# Side-chain changes in a minibinder against an archaeal PadR domain protein

Target, the transcription regulator PadR N-terminal domain-containing protein from a Heimdallarchaeota archaeon: MDELEDQYSKWKGQLNRGLIEFVTLLLLRKERHGYDILQLIRANIPVAEEIADGPIYALLSRLKHRGFLSSKLLQKQGKNRRYFSLTSSGVNLLQKMLQDWEIITSAIGEFQDISES

Starting binder, 77 residues: MRERVVAFAREHGLDPDEDAEVARYVNMTEEAARNGDPDAFIIALFDLIRLLPGNPIPEDLWNATQEFLMEVVPEIN

Predicted starting complex, target first:
Amino acid sequence: MDELEDQYSKWKGQLNRGLIEFVTLLLLRKERHGYDILQLIRANIPVAEEIADGPIYALLSRLKHRGFLSSKLLQKQGKNRRYFSLTSSGVNLLQKMLQDWEIITSAIGEFQDISES
Amino acid sequence: MRERVVAFAREHGLDPDEDAEVARYVNMTEEAARNGDPDAFIIALFDLIRLLPGNPIPEDLWNATQEFLMEVVPEIN
């Protein structure tokens, strides 16, 4: 029915796929339990507040399989929790993403200026 | 692989022989495994687990699901 809301929802979906991977790597500069990553993303990224458990774990599993993450089982407060962290390859991937993010944000600012000129 | 998913589901009170929606998600995990699609398998398994009460999924259930997936996902081609 509402064309604006439908088009906006589609755009958000596309944006979130890449953004969530980038943010997950950012969060994993510190060793974290996957459940906490999900909660942090939902709480701090409004466009991603409805992200489901499955997609988050699938992302973690894929990044680990490709050698960008490692995991270990740690006992914390009487509970066993699986923690993820970046490998050296994961750190390198994140650094490339951070560099590109800088370029993207600068370019967006330039495009806004062009439209006003 | 189907038998392992069914066994895991039954440990948590989900029986595909008694619930068509449980059967549907079990079938989706089986298809994903047959297709060599670990992402689809993981997503279907979490959708299966979400049939249980509790929103968000309780951490203990998340942990059990995660350890099951750590065991079986490497076997998906």
């Amino acid at each position: 029915m509402d064309e604006l809301e439908d088009q906006y929802s589609k755009w958000k979906g596309q944006l979130n796929r890449g953004l969530i991977e980038f943010v997950t790597l950012l969060l994993l500069r510190k060793e974290r339990h996957g459940y906490d990553i999900l909660q942090l993303i939902r709480a701090n990224i409004p466009v991603a507040e409805e992200i489901a458990d499955g997609p988050i774990y699938a992302l973690l599993s894929r990044l680990k399989h490709r050698g960008f993450l490692s995991s270990k089982l740690l006992q914390k407060q009487g509970k066993n929790r699986r923690y993820f962290s970046l490998t050296s390859s994961g750190v390198n991937l994140l650094q490339k993403m951070l560099q590109d993010w800088e370029i993207i944000t600068s370019a967006i600012g330039e495009f806004q200026d062009i439209s006003e000129s | 692989m189907r038998e392992r998913v069914v066994a895991f589901a039954r440990e948590h009170g989900l029986d595909p022989d008694e619930d068509a929606e449980v059967a549907r998600y079990v079938n989706m995990t089986e298809e994903a495994a047959r297709n060599g699609d670990p992402d689809a398998f993981i997503i279907a398994l979490f959708d299966l687990i979400r049939l249980l009460p509790g929103n968000p999924i309780p951490e203990d259930l998340w942990n059990a699901t995660q350890e099951f997936l750590m065991e079986v996902v490497p076997e998906i081609n």

The site on the target centres on a helical stretch from Asp53 to His65, which includes Tyr57. Beside it lie His33, Gly34, Tyr35 and a basic strand running from Lys79 to Arg82. The binder approaches with its third and fourth helices and the loop between them. All structures and binding effects here are computed rather than measured, and may be mistaken.

Each variant is made from, and compared with, the best design so far, called the reference. Every change is in the binder.

## Ile42 to Tyr, Ile43 to Leu, Met70 to Asp

In the binder's third helix, Ile42 rests against target Gly54, Tyr57 and Ala58, and Ile43 against target Gly54 and Pro55. Binder Met70, in the fourth helix, lies along target Lys64 and Arg82. The changes yield a binder predicted to grip less firmly than the reference.

The binder shifts: its Tyr42 reaches target Ser61, Arg62 and His65, its Leu43 only grazes target Ala58, and its Asp70 pairs with target Lys64. Its backbone hydrogen bond to target Tyr35 disappears. The bulky tyrosine may fit poorly over the shallow glycine and alanine surface.

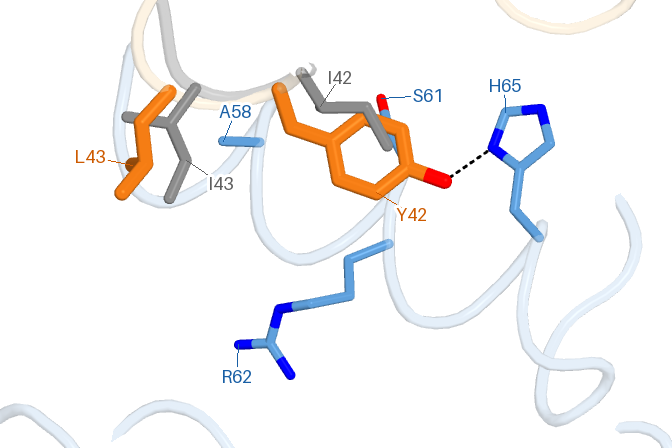
Ile42 to Tyr and Ile43 to Leu near target Ala58, Ser61, Arg62 and His65, with the old binder laid onto the new pose (old side chains gray, new orange, target blue). These views use one predicted model apiece and draw its polar contacts as dashes; the description keeps to bonds found in a majority of the models.

## Glu67 to Asp, Leu69 to Glu

Binder Glu67 forms a salt bridge with target Arg82, and binder Leu69 leans on target Tyr57. Making these changes weakens predicted binding, and no reliable pose emerges. Aspartate has less reach, and a charge beside the tyrosine ring may be costly to bury.

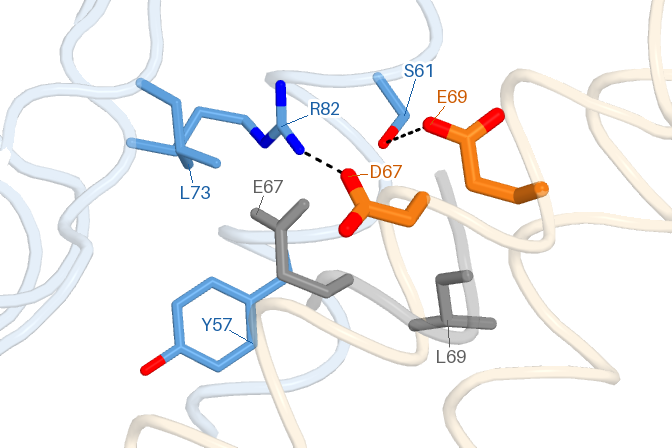
Glu67 to Asp and Leu69 to Glu, with target Tyr57, Ser61, Leu73 and Arg82.

## Ile42 to Leu, Glu67 to Gln

Binder Ile42 covers target Gly54, Tyr57 and Ala58, while binder Glu67 pairs with target Arg82. This variant should bind far less tightly than the reference. Its placement is uncertain, so altered branching cannot be separated from lost charge.

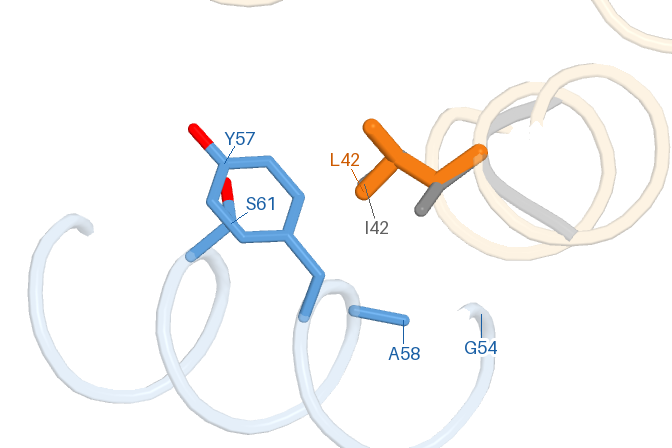
Ile42 to Leu, with target Gly54, Tyr57, Ala58 and Ser61.

## Asp39 to Phe, Gln66 to Ile, Leu69 to Ile

Binder Asp39 touches target Ala58 and pairs with target Arg62. Binder Gln66 meets target Tyr57 and Arg82, and binder Leu69 shares that tyrosine. The new sequence is predicted to bind much more loosely, with no dependable pose. Putting hydrocarbon in place of polar groups beside two arginines is a plausible cause.

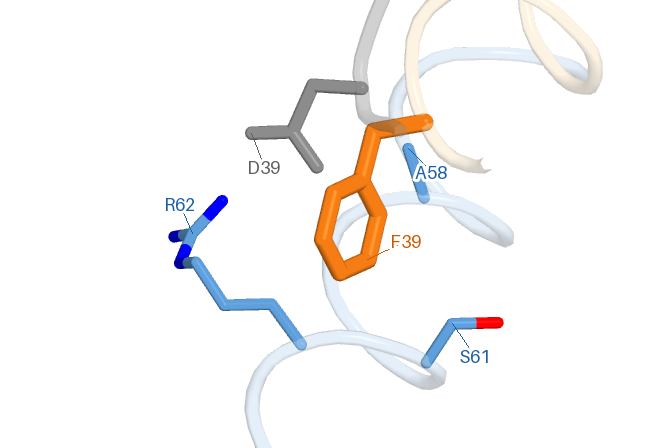
Asp39 to Phe, with target Ala58, Ser61 and Arg62.

## Ile43 to Leu, Ile57 to Ala, Leu69 to Phe

Binder Ile43 sits on target Gly54 and Pro55, and binder Leu69 on target Tyr57. In the binder's loop, Ile57 touches target Asp53 and hydrogen-bonds through its backbone to target Tyr35. With these changes, predicted binding suffers greatly. The complex is too uncertain to show which reshaped contact matters.

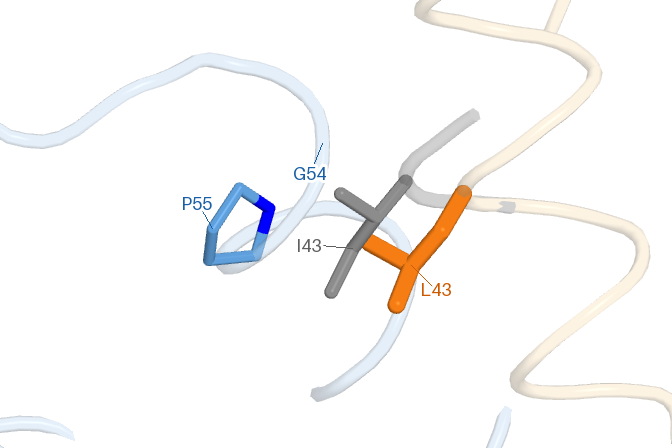
Ile43 to Leu, with target Gly54 and Pro55.

## Ile49 to Met, Glu59 to Ile

Binder Ile49 has no steady target contact. Binder Glu59, early in the fourth helix, lies against target His33 and Tyr35 and pairs with target Arg81. The changes yield a binder expected to grip about as firmly as the reference, which is retained.

Binder Ile59 touches all three residues, while Met49 makes no lasting contact. Nonpolar packing apparently can stand in for this salt bridge.

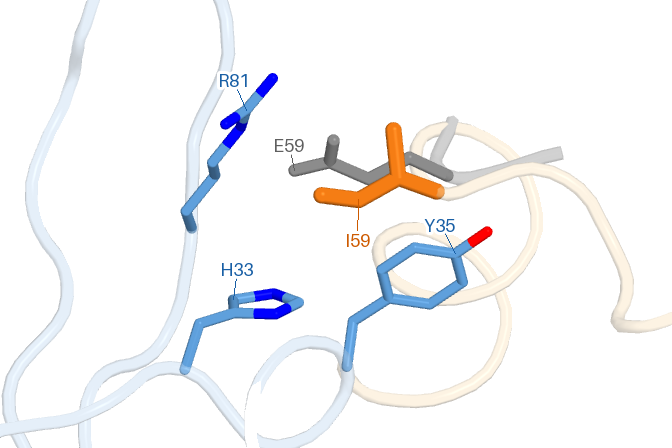
Glu59 to Ile, with target His33, Tyr35 and Arg81.

## Phe46 to Leu, Ile57 to Glu, Pro58 to Thr

Binder Phe46 spans target Asp53, Gly54 and Tyr57. Binder Ile57 contacts target Tyr35 and Asp53, and binder Pro58 brushes target Tyr35. The combination weakens binding in the prediction.

Binder Leu46 no longer covers target Gly54, and Thr58 remains peripheral. Binder Glu57 keeps the backbone bond and pairs with target Arg42, but sits close to target Asp53. Binder Asp39 also loses target Arg62. Repulsion and thinner packing probably outweigh the new pair.

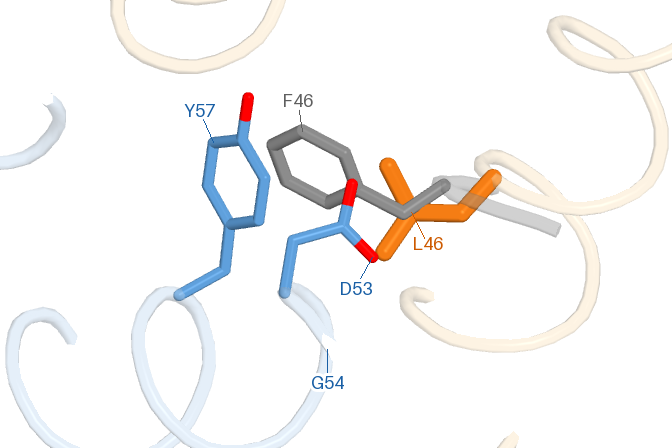
Phe46 to Leu, with target Asp53, Gly54 and Tyr57.

## Ile42 to Ser, Arg50 to Ala, Leu69 to Ile

Binder Ile42 and Leu69 both touch target Tyr57, and binder Arg50 pairs with target Asp53. This variant should bind much less tightly than the reference, and it has no trustworthy pose. Serine offers little nonpolar surface and alanine cannot form the salt bridge; either could contribute.

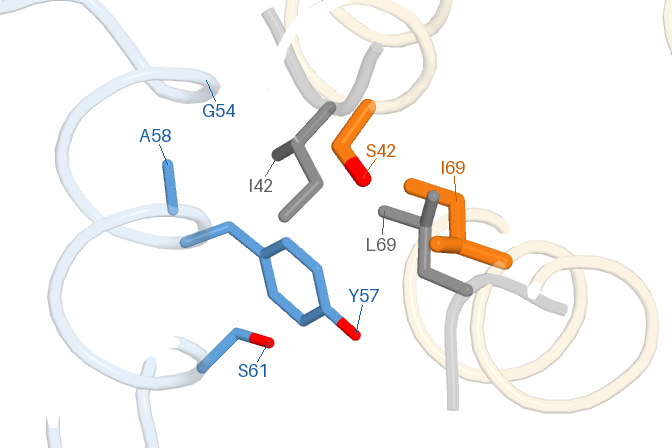
Ile42 to Ser and Leu69 to Ile, with target Gly54, Tyr57, Ala58 and Ser61.

## Glu59 to Asp, Gln66 to Leu, Glu67 to Tyr

Binder Glu59 pairs with target Arg81, binder Gln66 touches target Tyr57 and Arg82, and binder Glu67 pairs with that same Arg82. The resulting sequence is predicted to bind far more loosely and cannot be placed with confidence. Target Arg82 may be left without a suitable partner.

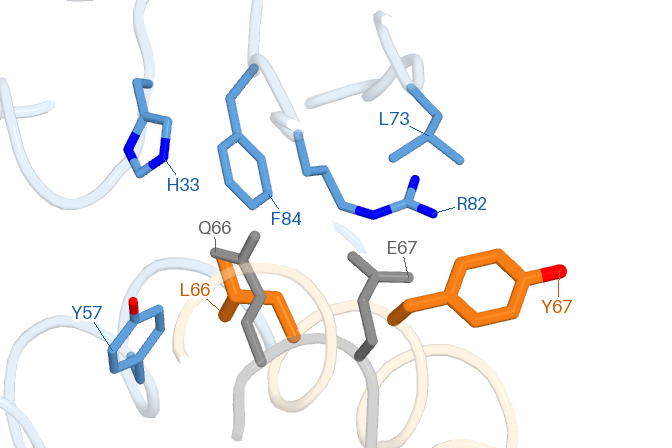
Gln66 to Leu and Glu67 to Tyr, with target His33, Tyr57, Leu73, Arg82 and Phe84.

## Trp62 to Phe, Met70 to Glu

Binder Trp62 contacts target Gly34, Tyr35, Asp53 and Tyr57, while binder Met70 lies along target Lys64 and Arg82. With this pair of changes, predicted binding improves, and the variant becomes the reference.

Binder Phe62 keeps target Gly34 and Tyr35. Binder Glu70 pairs with target Lys64, hydrogen-bonds to target Tyr57 and still touches target Arg82. A long acid plausibly suits this basic patch, though the smaller ring may share the credit.

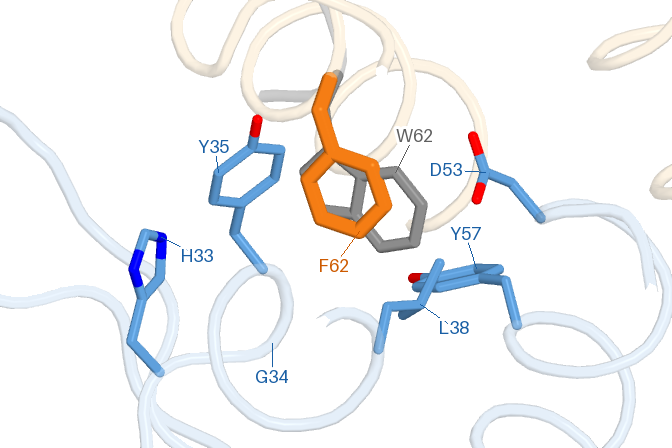
Trp62 to Phe, with target His33, Gly34, Tyr35, Leu38, Asp53 and Tyr57.

## Glu59 to Leu, Gln66 to Asp, Asn77 to Gln

Binder Glu59 meets target His33, Tyr35 and Arg81, and binder Gln66 meets target Tyr57 and Arg82. The binder's terminal Asn77 just reaches target His65. The changes yield a binder predicted to grip more firmly, and all three are carried into the new reference.

Binder Leu59 rests on target Tyr35, and Gln77 hydrogen-bonds to target His65. Binder Asp66 hydrogen-bonds to target Tyr57 and pairs with target Arg82, interactions that binder Glu70 and Glu67, respectively, give up. One acid serving both partners may help, but no change is tested alone.

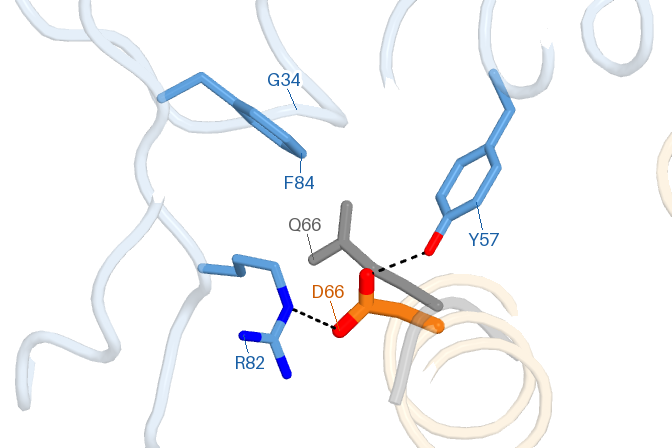
Gln66 to Asp, with target Gly34, Tyr57, Arg82 and Phe84.

## Asp39 to Tyr, Asp66 to Arg

Binder Asp39 and Asp66 pair with target Arg62 and Arg82, respectively. Replacing them greatly weakens predicted binding and leaves the pose unresolved. Both acids are gone, and binder Arg66 would probably face a like charge.

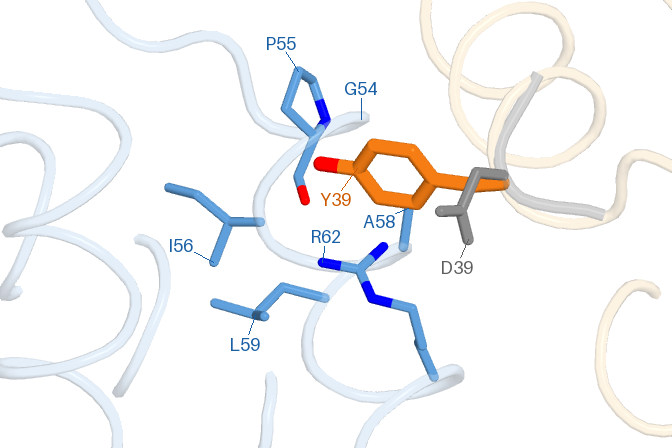
Asp39 to Tyr, laid onto the earlier pose, with target Gly54, Pro55, Ala58 and Arg62 among the residues drawn.

## Asp39 to Gln, Phe46 to Asp, Ile57 to His

Binder Asp39 pairs with target Arg62, while binder Phe46 and Ile57 both touch target Asp53. This variant should bind far less tightly than the reference. No convincing pose is found, but trading a ring for an acid beside target Asp53 is a likely liability.

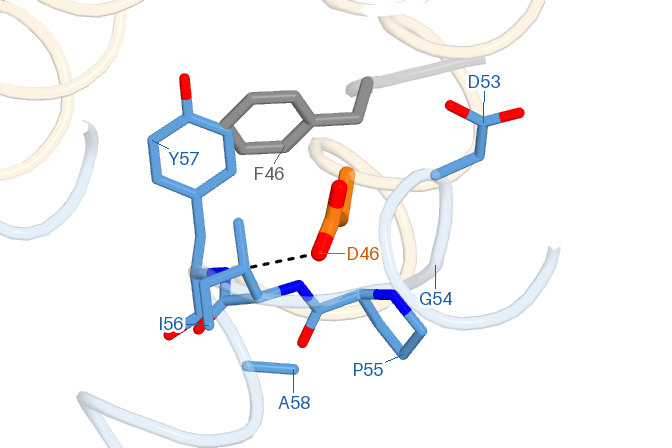
Phe46 to Asp, with target Asp53 through Ala58.

## Ala9 to Leu, Gly36 to Arg

Neither Ala9, in the binder's first helix, nor Gly36, in one of its loops, steadily touches the target. The sequence containing both changes is predicted to bind much more loosely.

The new residues make no steady contact either, yet the binder moves, and its Asp39 trades target Arg62 for target Arg66. Direct contacts do not explain this; the binder's own fold may be disturbed.

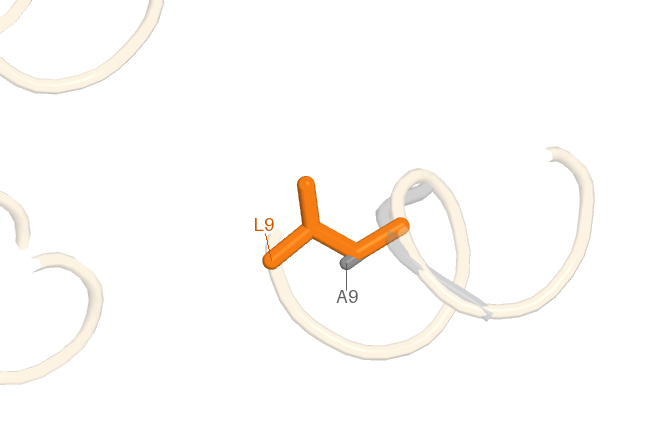
Ala9 to Leu, with the old binder laid onto the new pose and no target residue near enough to draw.

## Leu52 to Lys, Leu59 to Pro

Binder Leu52, in the loop, has no steady target contact, and binder Leu59 rests on target Tyr35. Predicted binding suffers badly with these changes.

The pose shifts, binder Pro59 only grazes target Asn80 and Arg81, and binder Ile42 leaves target Tyr57. Lys52 makes no steady contact, but might unsettle the binder's packing.

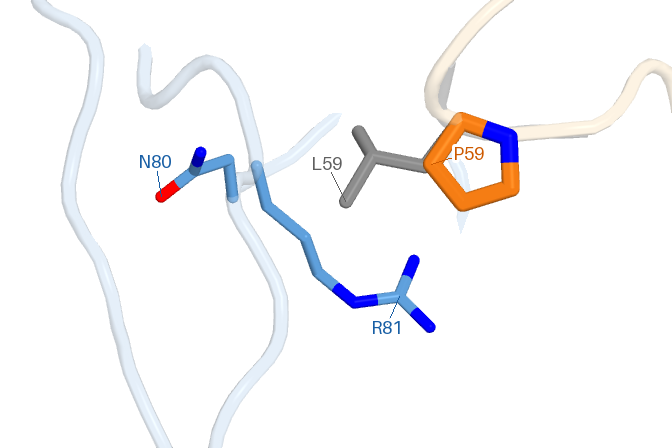
Leu59 to Pro near target Asn80 and Arg81, with the old binder laid onto the new pose.

## Phe46 to Gln, Leu59 to Tyr

Binder Phe46 covers target Asp53, Gly54 and Tyr57, and binder Leu59 touches target Tyr35. The changes yield a binder expected to grip far less firmly, with no reliable placement. Losing the central ring is a plausible cause, although the bulk of binder Tyr59 may contribute.

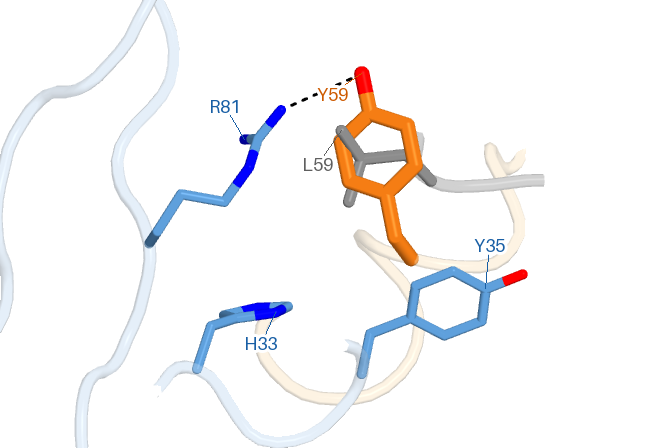
Leu59 to Tyr, with target His33, Tyr35 and Arg81.

## Leu51 to Lys, Leu59 to Pro, Asn63 to Asp

Binder Leu51 makes no steady target contact, Leu59 touches target Tyr35, and Asn63 skims target His33 and Asn80. Together the changes have little effect on predicted binding, and the reference stands.

Binder Pro59 stays on target Tyr35, Asp63 hydrogen-bonds to target His33 and pairs with target Arg81, and Lys51 remains uninvolved. Proline is tolerable here, which suggests that Lys52 caused the earlier loss, unless Asp63 compensates.

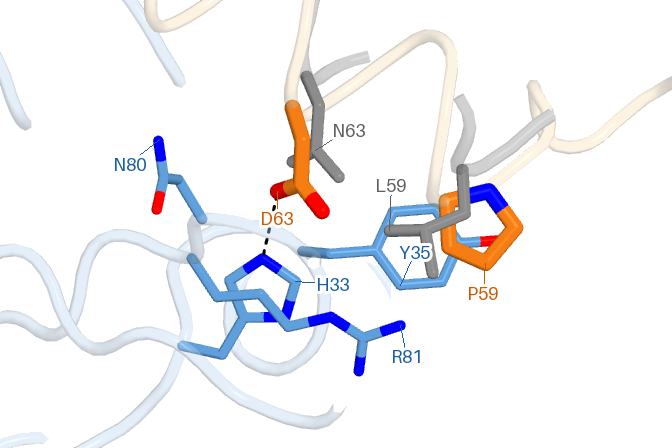
Asn63 to Asp and Leu59 to Pro, with target His33, Tyr35, Asn80 and Arg81.

## Asn63 to Asp, Thr65 to Ile

Binder Asn63 lightly touches target His33 and Asn80, while binder Thr65 has no steady partner on the target. This variant should bind about as well as the reference and is not adopted.

Binder Asp63 again engages target His33 and Arg81, and Ile65 adds no contact. The binder's loop loses packing on target Gln39 and Asp53, perhaps offsetting the gain.

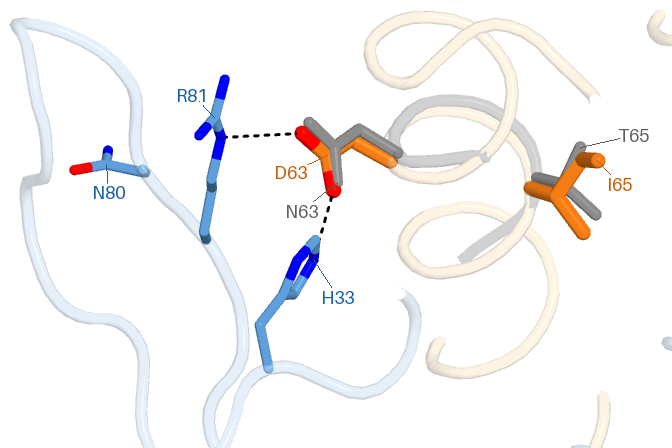
Asn63 to Asp and Thr65 to Ile, with target His33, Asn80 and Arg81.

## Ile42 to Tyr, Pro56 to Tyr, Phe62 to Ser

Binder Ile42 touches target Tyr57 and Ala58, and binder Pro56 touches target Gln39. Binder Phe62 now nests among target Gly34, Tyr35, Leu38 and Tyr57. The altered sequence is predicted to bind far more loosely, and its pose is uncertain. Serine would leave that hollow unfilled, and the two tyrosines may crowd the interface.

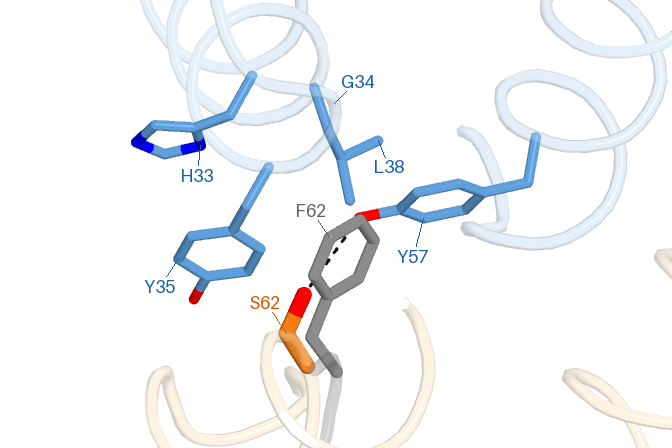
Phe62 to Ser, with target His33, Gly34, Tyr35, Leu38 and Tyr57.

## The best design

The best design carries Glu59 to Leu, Trp62 to Phe, Gln66 to Asp, Met70 to Glu and Asn77 to Gln. It is predicted to bind far better than the start, with a confidently modelled interface.

Its sequence: MRERVVAFAREHGLDPDEDAEVARYVNMTEEAARNGDPDAFIIALFDLIRLLPGNPIPLDLFNATDEFLEEVVPEIQ

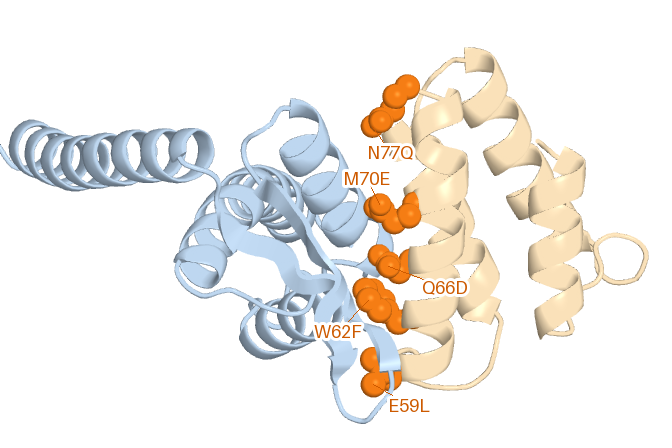
The final complex, with the target pale blue, the binder pale orange and side chains that differ from the start as orange spheres.

## What the target favors

The predictions favor a nonpolar centre around target Tyr57, formed by binder Ile42, Phe46, Phe62 and Leu69. Alongside, binder Ile43 covers target Pro55, and the backbone of binder Ile57 holds target Tyr35. Around this centre they favor acids facing basic residues: binder Asp39 with target Arg62, Asp60 with target Lys79, Asp66 with target Arg82, and Glu70 with target Lys64 and Arg82. Binder Gln77 adds a hydrogen bond to target His65. Binder position 59 accepts several side chains, and an extra salt bridge from position 63 brings no clear gain.

The predictions disfavor acids near target Asp53, loss of the acid at binder position 39, and nonpolar or positive side chains at binder position 66. Every variant altering binder Ile42, Ile43, Phe46 or Leu69 fares worse, and changes away from the interface can also displace the binder. Because changes always come in groups, these preferences are inferred rather than established position by position.